# Designing a minibinder against MazF

The target is the bacterial toxin MazF.

Target sequence: MYKQRDILLIPIPFTDLTSSKKRPVLVLSNDDYNSKTDDIIVVAITSNFTSKDYSVFITNSDLLEGNLKIDSCIRVDKIYTLAQNIVIKKFGEVNDDVMNRVKNKINELIK

Starting binder sequence: DSPIKRLIKNLEIMIEKAKNNPKEAEIVEEILESLLEIAKKEGNKELEDAIEQLLFEFWIKND

Modelled complex:
């Protein structure tokens, strides 16, 4: 079962559906939700800093688990609901400080 | 450096050079996935883990 703060790899089909790309994501939904549904709610992770509004910067030191060799950001405005059974692999877990910063950015987004 | 470490360093260079060229990025991804399959078939866990980490980094860069 996937938990809040997990860094996962998921497949996201292109519009043409002839190829699949994989995308890193952060689990946003809490453990109670994740245990009771077939879904998880996630936000995108990218190293593309073209738009920095509603993003949380992370480095390797922000991970409790896993290895992040390139500085990245969590796009809190890129929210998806996904079936848990499509998850390819868990690559890590962010610390509580990152999760608090994500919550704060979401609050700014929806306040 | 071990042969695996040298290979990983060279693959990292290839990934960095390909980040602004979609055709090169596609080729690099195919190479990484092929190497992963070889590592799994050979039972080479060190290579398998290293390639999986590179693929994770590749996908995070190309999103």

Every structure and binding outcome described here is computed rather than measured.

## 1. E12Q/D63V

The binder substitutions E12Q/D63V are predicted to be neutral. They remove negative charges from helix 1 and the C-terminal tail. Neither this mutant nor the starting design can be placed reliably on MazF, and the start remains the running best.

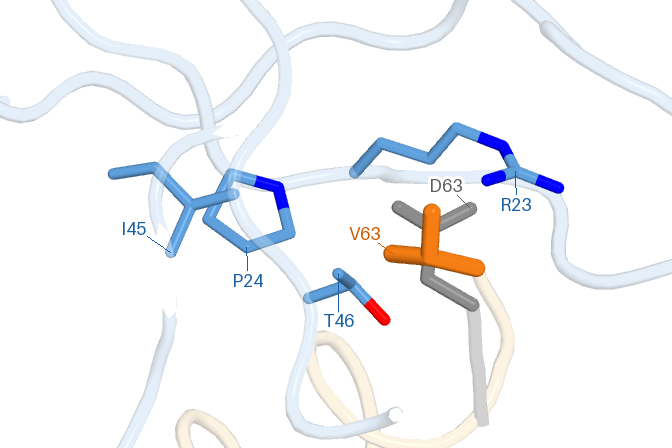
D63V near target R23, P24 and T46, with the old side chain gray, the new one orange and target residues blue. Throughout, dashed lines are the polar contacts of just the one model drawn; the text goes by what most predictions agree on, which may be fewer bonds.

## 2. E52F/I60T

With E52F/I60T, predicted binding is essentially unchanged. Helix 3 gains an aromatic ring at position 52 and a smaller, polar side chain at 60, but still has no well-defined position on the target.

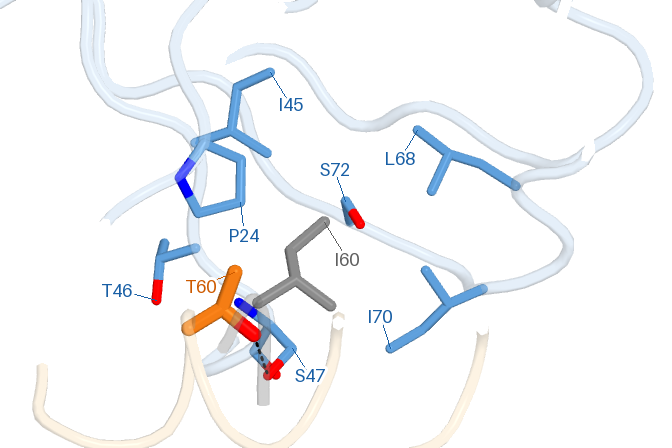
I60T beside target P24, T46 and S47.

## 3. W59Q/I60H

W59Q/I60H is expected to reduce affinity. Adjacent hydrophobic residues in helix 3 become more polar, which may remove useful nonpolar surface, although there are no dependable contacts to support that reading.

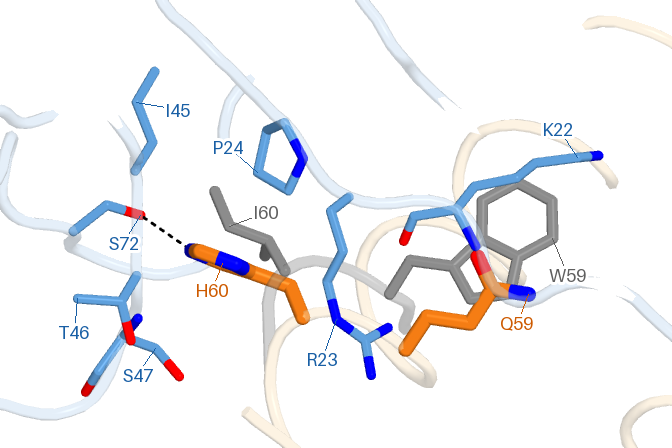
W59Q/I60H with target K22, R23, P24 and T46.

## 4. F56L/D63N

F56L/D63N leaves predicted binding about the same. Leucine replaces a ring in helix 3, and the tail's acidic side chain becomes an amide. How the binder docks remains uncertain.

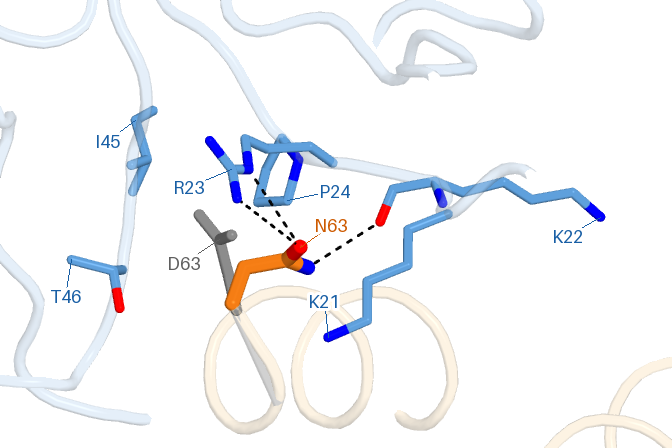
D63N near target K21, R23 and T46.

## 5. F56V/I60T

The mutant F56V/I60T is predicted to be deleterious. Both new side chains are smaller and branch at the beta carbon, a shape that helices tend to disfavor. Without a trustworthy complex, the cause stays open.

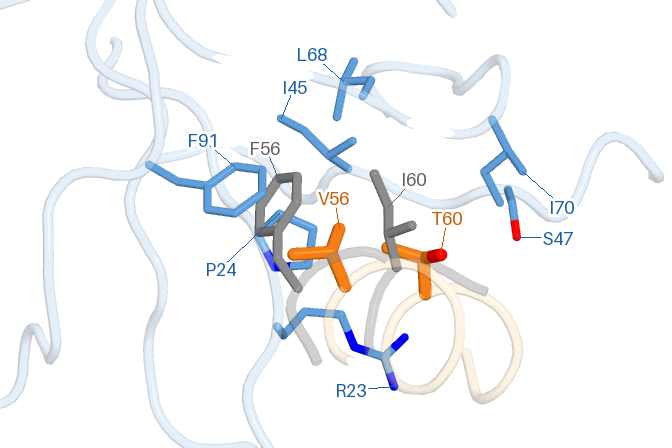
F56V/I60T alongside target P24, L68, I70 and F91.

## 6. F56H/E57L

For F56H/E57L, predicted binding is reduced. Helix 3 becomes more polar at position 56 and more hydrophobic at 57. The binder's placement is again unresolved, so contacts cannot explain the result.

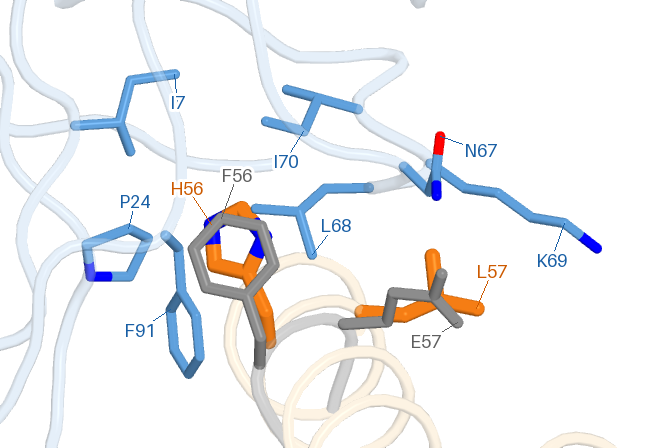
F56H/E57L with target L68, K69, I70 and F91.

## 7. E33D/F56Y

E33D/F56Y is expected to leave affinity unchanged. It shortens an acidic side chain in helix 2 and adds a hydroxyl to the ring at 56, without producing a clear binding mode. The starting design is still the running best.

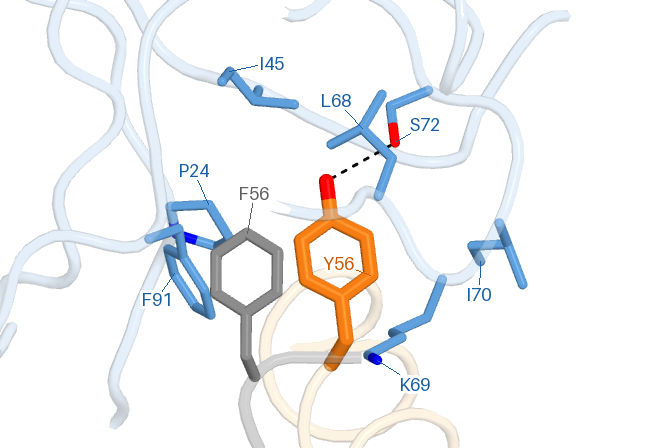
F56Y among target P24, L68, I70 and F91.

## 8. I60A/K61A

I60A/K61A is expected to enhance affinity. With the end of helix 3 trimmed, the binder takes up a defined position. The backbone of binder A60 hydrogen-bonds to target T46 and S47, including the S47 main chain, while binder A61 only grazes S47.

Backbone hydrogen bonds need a close approach, which the larger side chains may have obstructed. Neither substitution can be credited alone, and both enter the running best.

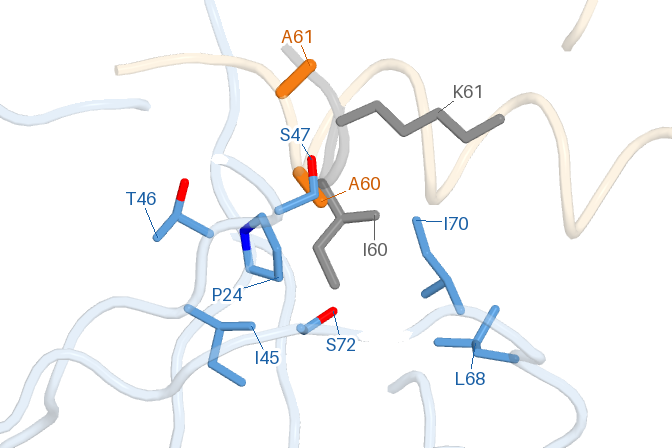
I60A/K61A beside target P24, T46 and S47.

## 9. E57N/A60Y

With E57N/A60Y, predicted binding is sharply reduced. In the running best, binder E57 rests against target I70, and binder A60 bonds to target T46 and S47. The mutant no longer docks convincingly and is set aside. Tyrosine may be too bulky for that close approach, though asparagine, a poor helix former, could also contribute.

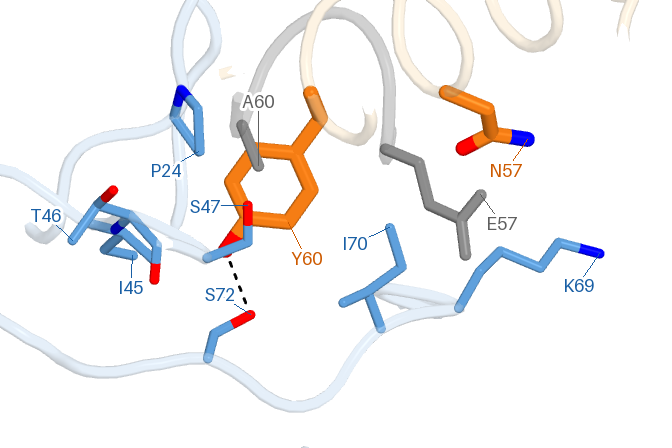
E57N/A60Y with target T46, S47 and I70.

## 10. E52F/E57M

E52F/E57M is predicted to be strongly beneficial and is carried forward. Binder E52 has no persistent partner, whereas F52 lies against target L9, I88 and K89. Binder M57 keeps the contact with target I70 and also reaches K69.

The binder shifts: its E12 forms a salt bridge with target K69, and its Q53 bonds to the target N67 backbone and touches F91. Binder W59 leaves target F91, and binder N62 loses its hydrogen bond to the target K22 backbone.

Both new side chains plausibly suit this surface of aliphatic residues and lysine hydrocarbon stems. E52F also appears in neutral mutant 2, so any benefit may depend on an already docked helix or on the accompanying substitution.

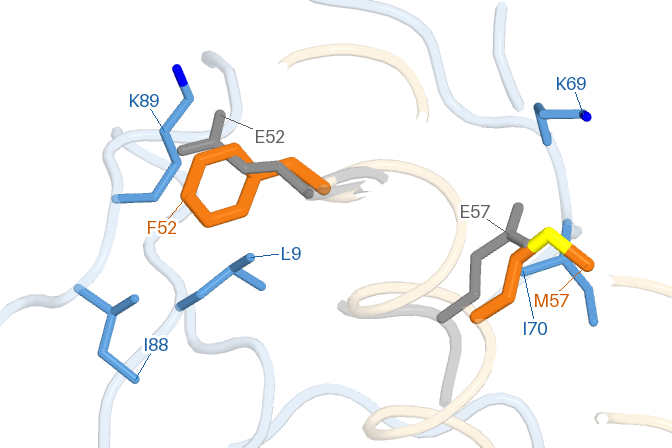
E52F/E57M with target L9, K69, I70, I88 and K89, the old binder overlaid on the new pose.

## 11. K19R/D63N

K19R/D63N is expected to reduce affinity greatly. In helix 1, R19 hydrogen-bonds to target S47 and N48, where the lysine has no lasting contact. In the tail, D63 has a salt bridge to target R23 and a hydrogen bond to target T46, but N63 merely leans on R23. Binder F56 also exchanges target L68 and I70 for I7.

Losing the tail's charge pairing may outweigh the new hydrogen bonds. Mutant 10 remains the running best.

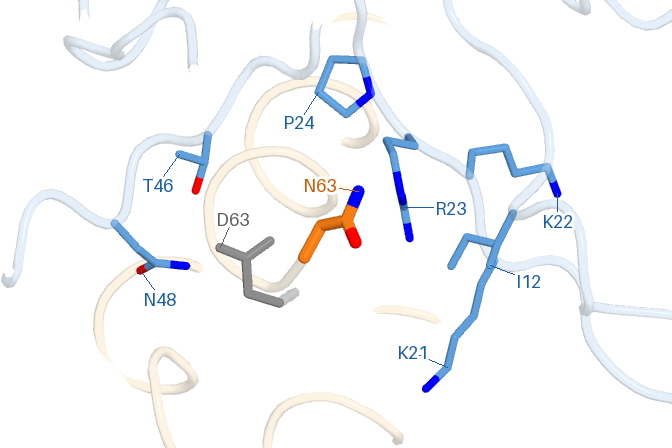
D63N beside target R23, T46 and N48.

## 12. F56L/D63N

On this running best, F56L/D63N is predicted to be strongly deleterious. Before the change, binder F56 nestles among target L9, P24, L68, I70 and F91, and binder D63 engages target R23 and T46. Afterward, no reliable docking remains.

Leucine may underfill the hydrophobic patch, and asparagine cannot form a salt bridge. The same pair is neutral in mutant 4, probably because there is no settled interface to lose there.

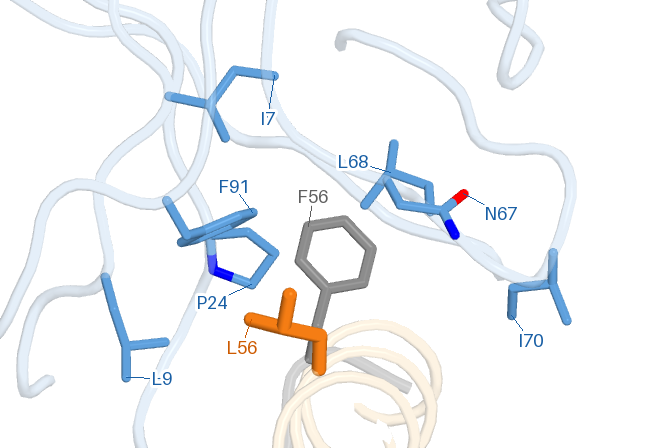
F56L among target L9, P24, L68, I70 and F91.

## 13. W59Y/N62T

For W59Y/N62T, predicted binding is reduced. Binder W59 spans target L9, K22, R23 and I88; tyrosine keeps L9 and K22 but trades the others for P24. At binder position 62, a backbone hydrogen bond to target K21 gives way to simple packing.

Elsewhere, binder E33 switches its salt bridge from target K22 to K89, and binder F52 loses target L9. Either substitution could be responsible, and neither is kept.

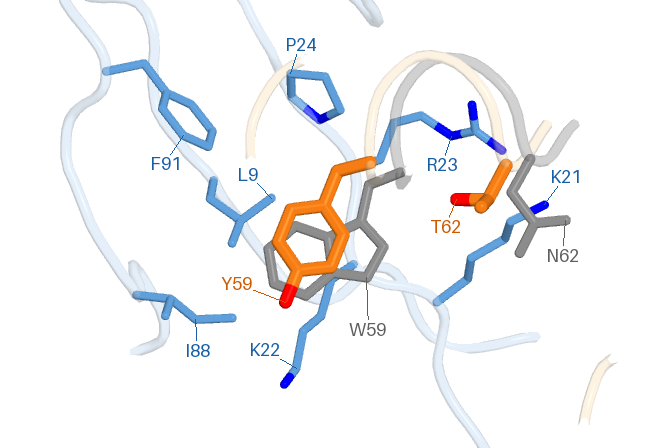
W59Y/N62T with target L9, K21, K22 and I88.

## 14. I13V/W59Y

The mutant I13V/W59Y is predicted to be deleterious. Position 13 in helix 1 makes no sustained target contact with either side chain. Binder Y59 again lacks tryptophan's contacts with target R23 and I88, and the changes at binder E33 and F52 recur. The repetition suggests that the larger indole ring fits better, although W59Y is never tested alone. The running best stands.

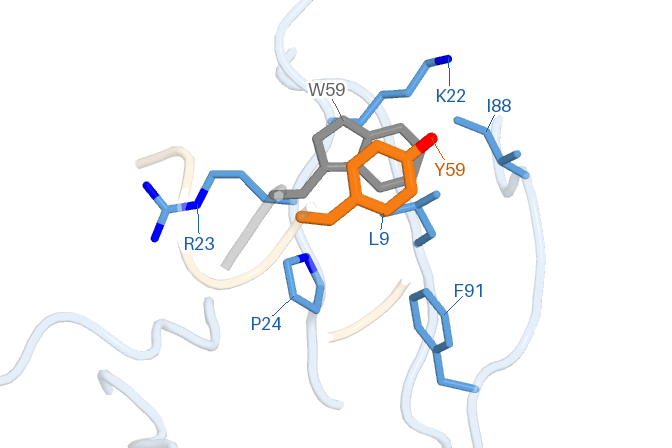
W59Y near target L9, K22, R23 and I88.

## 15. K19R/Q53D

With K19R/Q53D, predicted binding is improved, and both substitutions join the running best. Binder R19 again hydrogen-bonds to target S47 and N48. Binder Q53 bonds to the target N67 backbone and touches K69 and F91; the shorter D53 gives up F91, hydrogen-bonds to N67 and lies against N67 and K69, whose positive charge may favor an acid.

The gain comes despite binder F56 losing target I70 and binder K45 approaching the like-charged target K89. Because K19R is tolerated here, D63N becomes the likelier cause of mutant 11's decline.

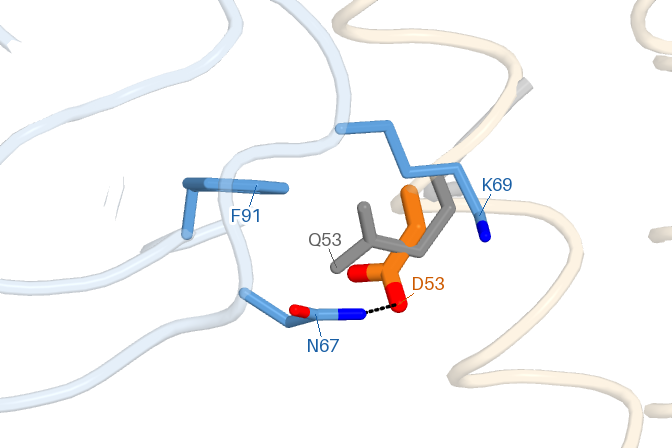
Q53D beside target N67, K69 and F91.

## 16. E12H/A60G

E12H/A60G is expected to reduce affinity severely. In the running best, binder E12 pairs with target K69, while binder A60 fits against target P24 and T46 and bonds through its backbone to T46 and S47. The mutant has no dependable placement and is dropped. Histidine removes the negative charge, and glycine removes a methyl group and may loosen helix 3; their effects cannot be separated.

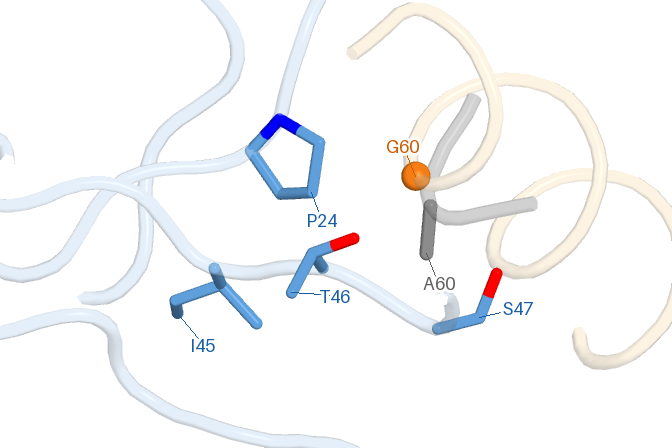
A60G with target P24, I45, T46 and S47.

## The final design and what MazF wants from a binder

The best design overall is mutant 15, which carries K19R/E52F/Q53D/E57M/I60A/K61A. Its interface is modelled with confidence, and its predicted binding is greatly improved over the start.

Final binder sequence: DSPIKRLIKNLEIMIEKARNNPKEAEIVEEILESLLEIAKKEGNKELEDAIFDLLFMFWAAND

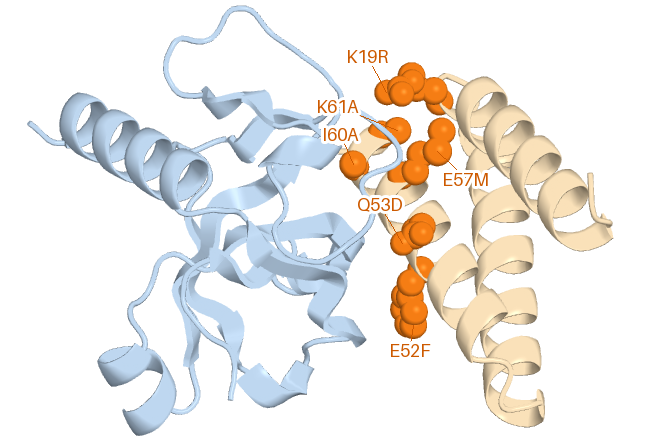
The final complex, with MazF pale blue, the binder pale orange and side chains that differ from the start as orange spheres.

The predictions favor an interface carried by a hydrophobic face of helix 3. Binder F52 covers target L9 and K89, binder F56 fills the patch around target P24, L68 and F91, binder M57 meets target I70, and binder W59 lies across target L9 and K22. Alanines at binder positions 60 and 61 appear to let the backbone reach target T46, S47 and N48.

Around this core, the predictions favor polar partners. Acids at binder positions 12, 33 and 49 pair with target K69, K22 and K89, respectively. Binder R19 bonds to target S47 and N48, and binder D53 to target N67. Aspartate also appears preferable at binder position 63, where it finally bonds to target T46 and N48 instead of R23.

Since every substitution comes paired with another, advice on single positions is an inference. Within that limit, the predictions argue against a bulky residue or glycine at binder position 60, smaller or more polar replacements for F56 and W59, and removal of the charge at 63 once the binder is docked.